The target is the C-terminal domain-containing protein of the microcin J25-processing McjB family, from Cellulosimicrobium: MSVRSAVGAFWRGARRLPPRQWPGVLRTVALVACVETGLRTARLPRVARWLGVPLAEAGPCAGSGTPGATGSEPMPLELAPRERAGVRDARRVLSVPGVDGTCLRQALVVGHVLRRRGPRLVLGVAKRDGTVSAHAWVEVQGWVVDDFHLHAGRPAGFERLPATPA

The starting design is a 69-residue minibinder: SEKEEFKKAFKEFVKAFKKAAKDEDADGRDILEIFYDFMKKVKDKGSPDDFADLFLKIFRELGVPFYNR

In silico complex, binder last:
Amino acid sequence: MSVRSAVGAFWRGARRLPPRQWPGVLRTVALVACVETGLRTARLPRVARWLGVPLAEAGPCAGSGTPGATGSEPMPLELAPRERAGVRDARRVLSVPGVDGTCLRQALVVGHVLRRRGPRLVLGVAKRDGTVSAHAWVEVQGWVVDDFHLHAGRPAGFERLPATPA
Amino acid sequence: SEKEEFKKAFKEFVKAFKKAAKDEDADGRDILEIFYDFMKKVKDKGSPDDFADLFLKIFRELGVPFYNR
Repeated sequence: MSVRSAVGAFWRGARRLPPRQWPGVLRTVALVACVETGLRTARLPRVARWLGVPLAEAGPCAGSGTPGATGSEPMPLELAPRERAGVRDARRVLSVPGVDGTCLRQALVVGHVLRRRGPRLVLGVAKRDGTVSAHAWVEVQGWVVDDFHLHAGRPAGFERLPATPA
Repeated sequence: SEKEEFKKAFKEFVKAFKKAAKDEDADGRDILEIFYDFMKKVKDKGSPDDFADLFLKIFRELGVPFYNR
């Protein structure tokens, strides 16, 4: 996908939106550009901290907020209208053809939208059907945010990688 | 030299990772253990305070895809 093709697709989608929604979408475009630039020019832990989505701590203390931990049910989490709009806009922008919408970028962008909730960035690894894969998601207030949605437990089959030495 | 020691440790890690990836009896916990072993070997050789950035480099080098729905 060329840059010209991606811009064209973006403009066609943008023209279908009410003008009131354009500032949020444009802010999200800027955020995605910042995330991409940051990932290419700085280390992940620094980018994550700047966005307000620090890497999850390894160890027993970090487990108090870990989704799917033994015996814990997450409290219902209701997003504010502003947060719902931000997640919607993130999905719109990261789904544009030619935009890199991988799970790491989704986690950073959505985590930033939810930054007032104290989110943590998590990396994981799984092996399924002989194939090893990596994944990135956000943990917030007992929930997992993955694929632009809230989930009660971590992505199935993924083991959390340590982000920092214990 | 420390560069040569790191390169040797990394080569050993890559070999172990590829073996475990192909091993039908190995699972994600076995993969995690290989990462921990590597982290221990390189911890005192100027490795980062956290390993997230190193993991991204490792995933790219080994061709490990990020999960995509």

The site centers on target strands carrying V125, K127 and V132 through H135. The binder's tail pairs with the backbone of target A134, while backbone groups around the end of its first helix hydrogen-bond to target K127. Its second and third helices cover the target loop from E159 to P165, and the third also reaches target R43 and L44.

All structures and effects here are computed rather than measured, with each effect drawn from comparing how predicted interfaces score. Swaps are always in the binder, and each trial is judged against the parent sequence, the best design up to that point.

Trial 1 is F17Y/V64I. F17, in the first helix, rests on target V132, and V64, in the tail, on target V132 and S133. The pair is predicted to boost binding and joins the parent sequence. Y17 keeps its contact, while I64 also reaches target A134. Isoleucine's extra carbon may fill space along the strand, though either swap could be responsible.

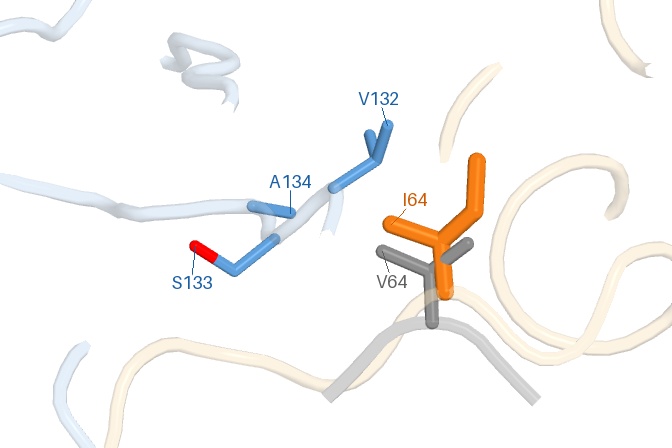
V64I, with the old side chain in gray, the new one in orange, and target V132, S133 and A134 in blue. Each close-up shows one of several predicted models, with close polar atoms joined by dashes; the text goes by what most predictions agree on, which may be fewer bonds.

Trial 2, E24K/I64M, changes a loop glutamate that grazes target K127 and the isoleucine lying along target V132 to A134. It comes out far behind in the prediction, and the binder cannot be placed reliably. Repulsion between lysines or a more flexible side chain at position 64 might contribute.

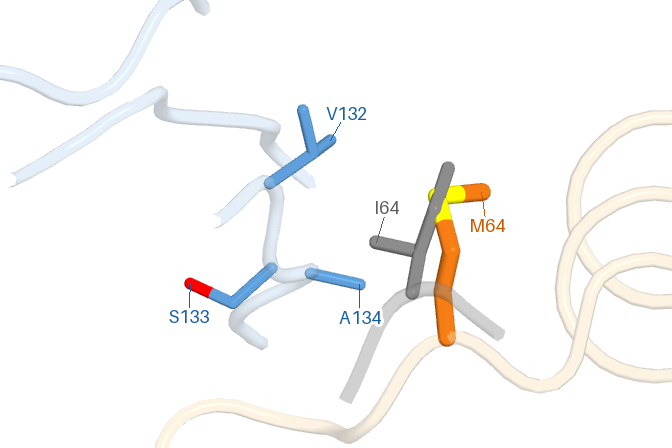
I64M beside target V132, S133 and A134.

Trial 3 is D49E/I64V. Loop residue D49 brushes target T164, and I64 covers its three strand residues. The calculation strongly disfavors the pair. E49 gains target P45 and L55 and a salt bridge to target R49, but V64 gives up target A134, and binder M39 leaves target T164 and P165. The lost packing may outweigh the new charge pair.

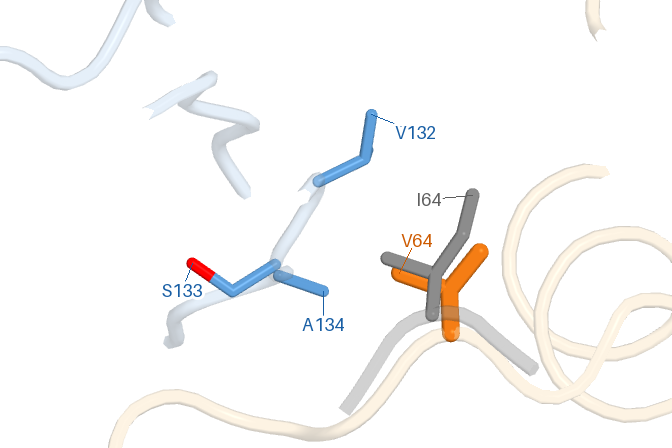
I64V with target V132, S133 and A134.

In trial 4, I31T/F66Y replaces a second-helix residue touching target V125 and V132 and a tail residue touching target C103, A134 and H135. This is expected to hurt greatly. T31 hydrogen-bonds to the backbone of target G130, Y66 loses target H135, and the binder shifts, dropping three hydrogen bonds to target K127. Both sites may prefer nonpolar side chains.

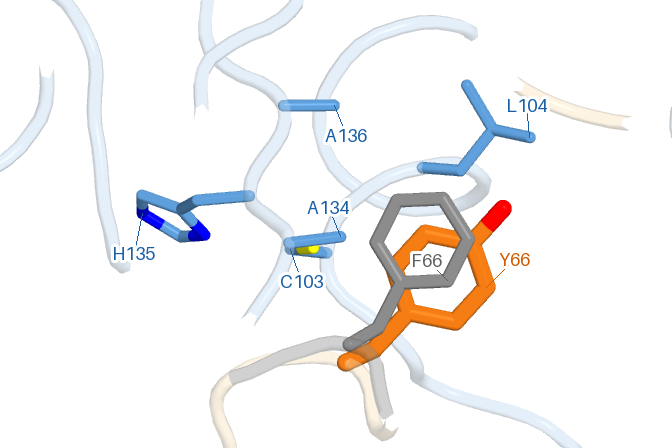
F66Y among target C103, L104, A134, H135 and A136.

Trial 5 tries G28Q/D53W. G28, in the second helix, skims target K127 and E159, while D53, in the third, forms a salt bridge with target R43. The result is inferior by the score. Q28 reaches target A126, G157 and E159, and W53 lies on target R43 and P45. Losing the salt bridge, along with binder I31's contact with target V125, may cost more than the added bulk earns.

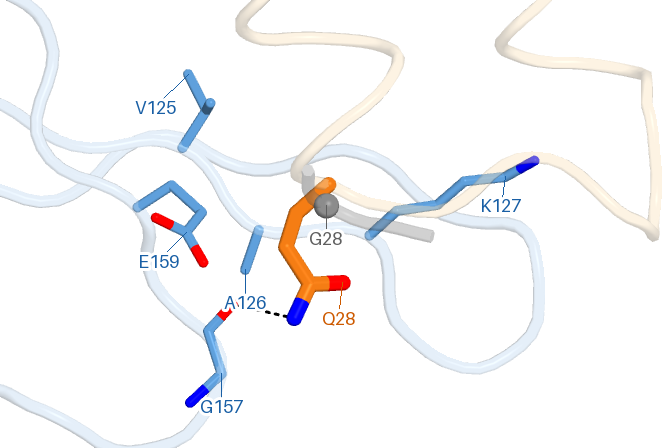
G28Q near target A126, K127, G157 and E159.

Trial 6, D50W/I64L, alters a loop aspartate against target P45 and the isoleucine on target V132 to A134. It is predicted to diminish binding sharply. W50 finds no lasting partner, and binder R69 loses a salt bridge to target D147. L64 retains all three neighbors, which casts suspicion on the tryptophan, although leucine's different branching could also matter.

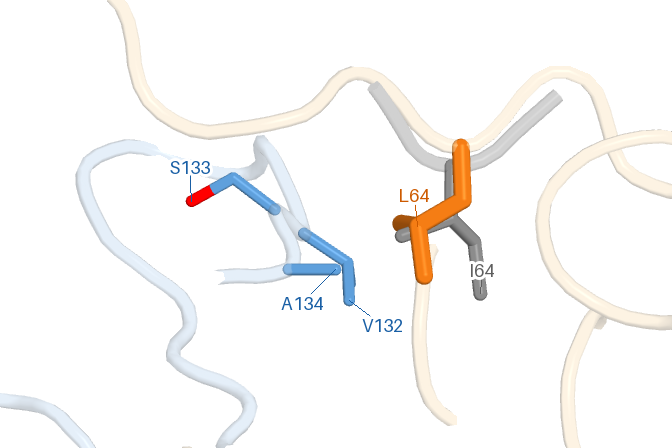
I64L alongside target V132, S133 and A134.

Trial 7 is K40Q/F66M. K40, in the second helix, has no regular target contact, whereas F66 sits on target C103, A134 and H135. The calculation favors this pair, and both swaps carry forward. Q40 lightly meets target P165 and A166, M66 keeps the ring's partners, and binder P65 gains target S133. Flexible, nonpolar methionine may let the tail settle, but its effect is not isolated.

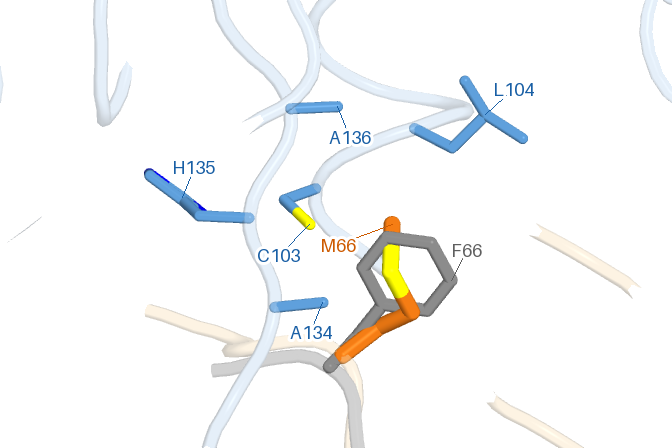
F66M amid target C103, L104, A134, H135 and A136.

Trial 8 makes L32K/F51M. L32, in the second helix, touches target E159 and L161. F51, in the third, touches target P165 and shares a backbone hydrogen bond with target A163. The variant comes out behind in the prediction. K32 forms a salt bridge with target E159 but leaves target L161, and M51 only grazes target A163. A looser hold on this loop is a plausible cause.

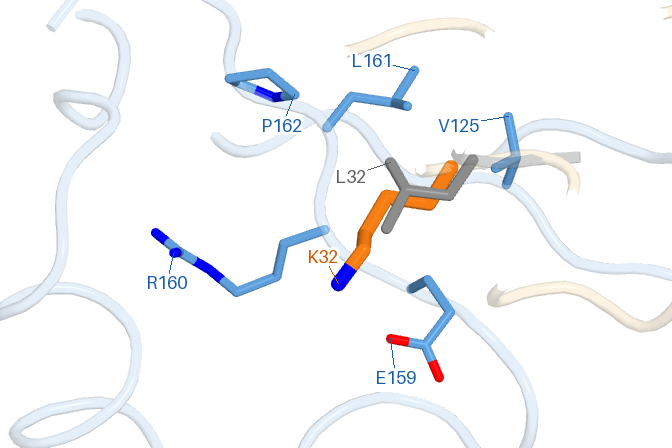
L32K facing target E159, R160 and L161.

In trial 9, R29E/F51M changes a second-helix arginine salt-bridged to target E159 and the phenylalanine at target A163 and P165. It is far inferior by the score. M51 preserves the old contacts this time, while E29 puts a negative charge beside target E159, making repulsion the likelier explanation.

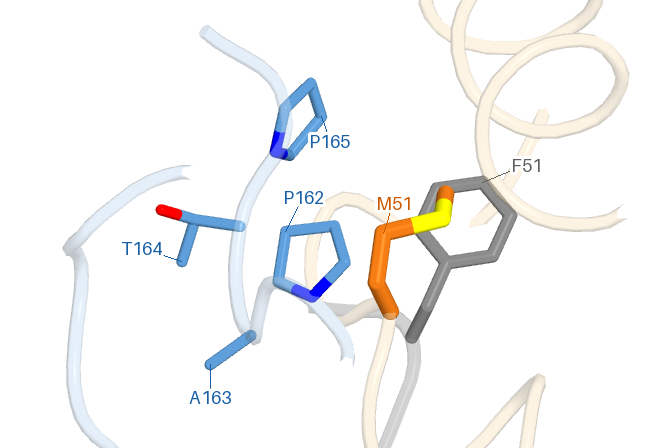
F51M by target P162, A163, T164 and P165.

Trial 10 is F13L/R69Q. F13, in the first helix, makes no consistent target contact, and the terminal R69 just reaches target D147. The swaps are expected to hurt badly. Neither new residue engages the target steadily, and the contacts do not explain so large a change.

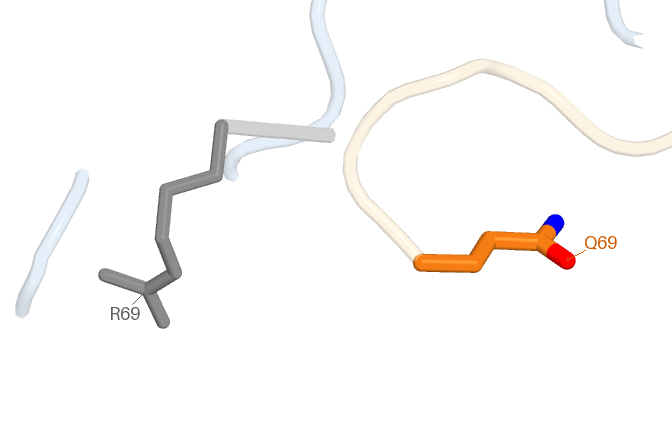
R69Q, with the old binder laid onto the new pose and no target residue near enough to draw.

Trial 11, M39Y/P48Q, replaces a second-helix methionine spanning target P162, T164 and P165 and a loop proline with no stable target partner. The prediction puts it far behind. Y39 keeps only target P162, and binder F51 loses its backbone bond to target A163. A rigid ring may follow this loop poorly, or removing proline may loosen the binder's own loop.

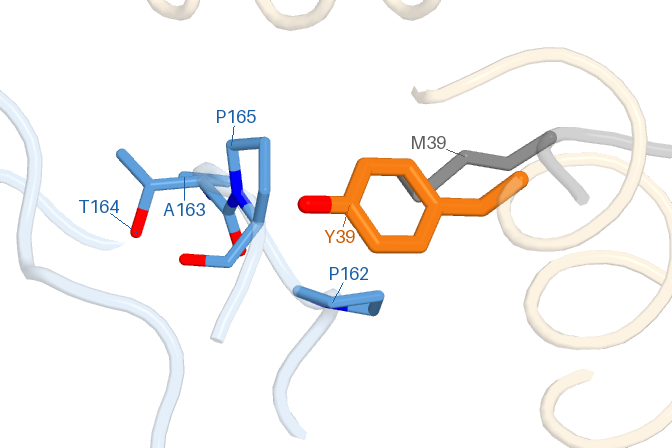
M39Y next to target P162, A163, T164 and P165.

Trial 12 tries I31W/D50M, where I31 nestles against target V125 and V132 and D50 against target P45. The pair is heavily disfavored by the calculation, and no dependable binding arrangement emerges. Tryptophan may be too large for the space by the valines, though that remains a guess.

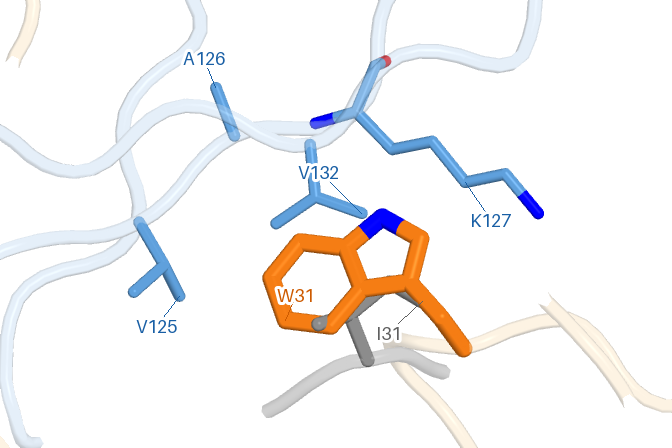
I31W with target V125, A126, K127 and V132.

Trial 13 is A26E/L32K. The backbone of loop residue A26 hydrogen-bonds to target K127, and L32 lies on target E159 and L161. Binding is predicted to diminish greatly. The binder's position is too uncertain to read contacts from, but glutamate might disturb the loop around target K127.

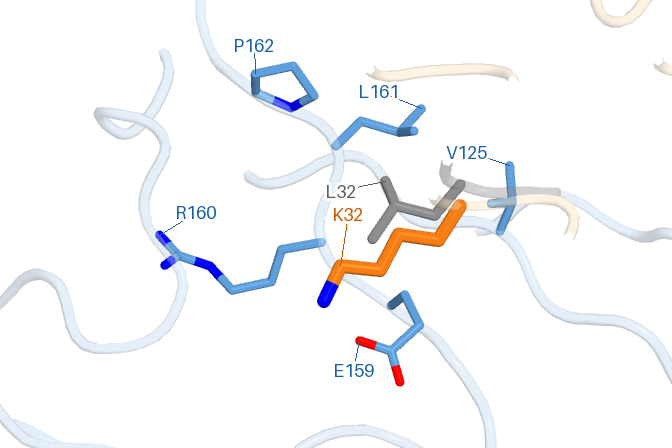
L32K near target V125 and E159 through P162.

In trial 14, F51E/R69E puts acids in place of the ring at target A163 and P165 and the arginine at the edge of target D147. By the score, it is much inferior. E51 touches target T164 instead, E69 brushes target T102, and binder M39 loses target P162 and T164. A charge probably suits this proline-bearing loop poorly, and target D147 may repel E69.

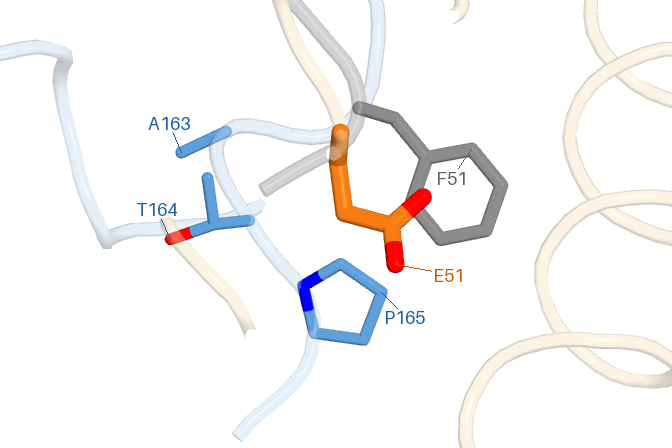
F51E beside target A163, T164 and P165.

Trial 15 combines two second-helix swaps, L32K/Y36V. L32 contacts target E159 and L161, and Y36, a turn along, contacts target P162. The pair comes out ahead in the prediction and enters the parent sequence. K32 stretches along target E159, R160 and L161, and V36 holds target P162, although binder R29 loses its salt bridge. Since L32K fell behind with other partners, the smaller valine may give lysine room, or may supply the gain itself.

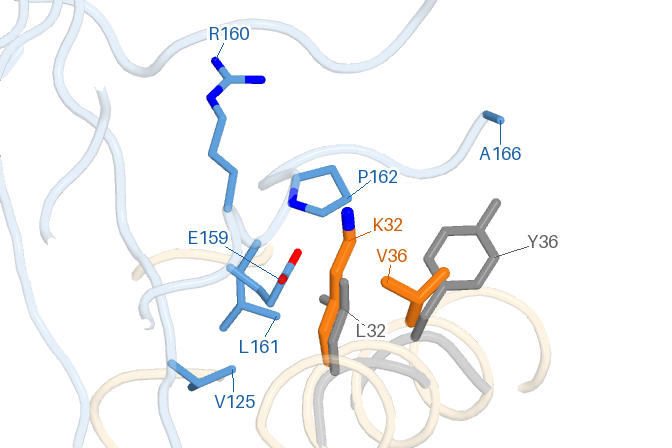
L32K/Y36V along target E159, R160, L161 and P162.

Trial 16 is V36L/F59L. V36 rests on target P162, and F59, in the third helix, bridges target V125, A134 and L161. This is expected to hurt. L36 adds target L161, but L59 reaches only target A134, and binder F51 loses its backbone bond to target A163. Leucine seems too small to span the surface the ring covered.

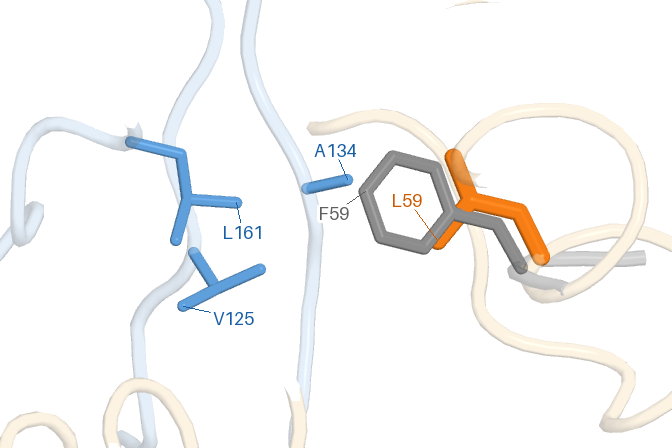
F59L among target V125, A134 and L161.

Trial 17, D27S/I58K, changes a loop aspartate that skims target K127 and a third-helix isoleucine with no persistent target contact. The calculation disfavors it by a wide margin. The new residues meet the target just as little, yet binder D50 leaves target P45 and binder F51 loses its bond to target A163. Lysine may upset the binder's internal packing.

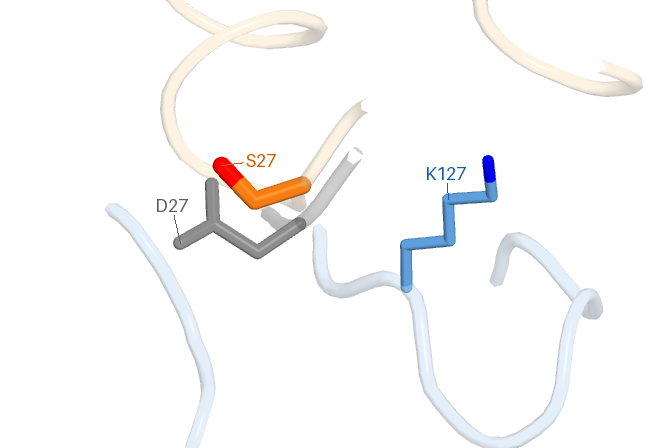
D27S and target K127.

Trial 18 is D23N/D53V. Loop residue D23 hydrogen-bonds through its backbone to target K127, while D53 touches target R43 and hydrogen-bonds to the backbone of target L44. The pair is predicted to diminish binding severely, leaving the binder's placement in doubt. Valine cannot replace aspartate's polar interactions, which may be part of the reason.

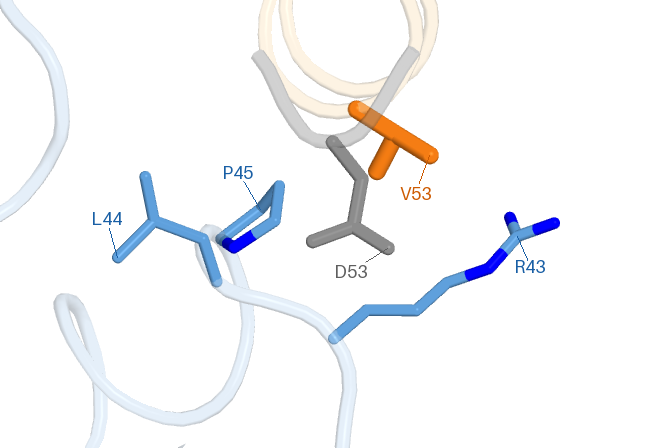
D53V by target R43, L44 and P45.

The best design carries F17Y/L32K/Y36V/K40Q/V64I/F66M and comes out far ahead of the start in the prediction, with a confidently modelled interface: SEKEEFKKAFKEFVKAYKKAAKDEDADGRDIKEIFVDFMQKVKDKGSPDDFADLFLKIFRELGIPMYNR

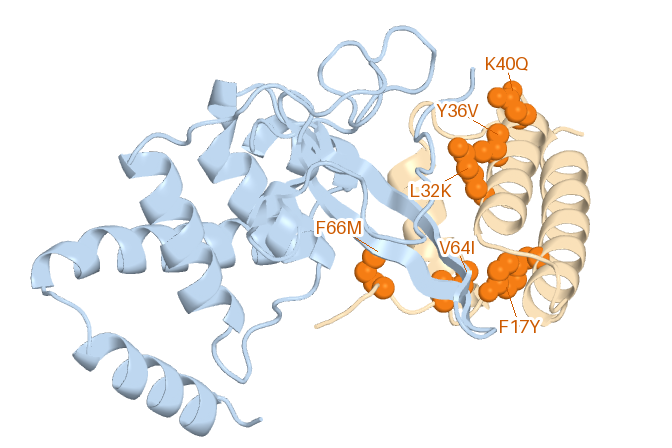
The final complex, with the target in pale blue, the binder in pale orange and the side chains that differ from the start as orange spheres.

The predictions favor a binder that covers the target's strands with closely fitted, mostly nonpolar side chains: isoleucine at binder positions 31 and 64, aromatic rings at 17 and 59, and methionine at 66. Along the target loop from E159 to P165, they favor binder K32 paired with a small V36, a flexible M39 and an aromatic F51. Because the swaps came in pairs, each individual preference is an inference.

The favored designs also keep binder D53 beside target R43 and preserve the hydrogen bonds from the binder's backbone to target K127, A134 and A163. The calculations argue against acids at binder positions 29 and 51, bulky rings at 31, 39, 50 and 53, and casual changes to hydrophobic residues away from the interface, such as binder F13 and I58. A new salt bridge is not expected to help here if it costs packing on the target's strands or loop.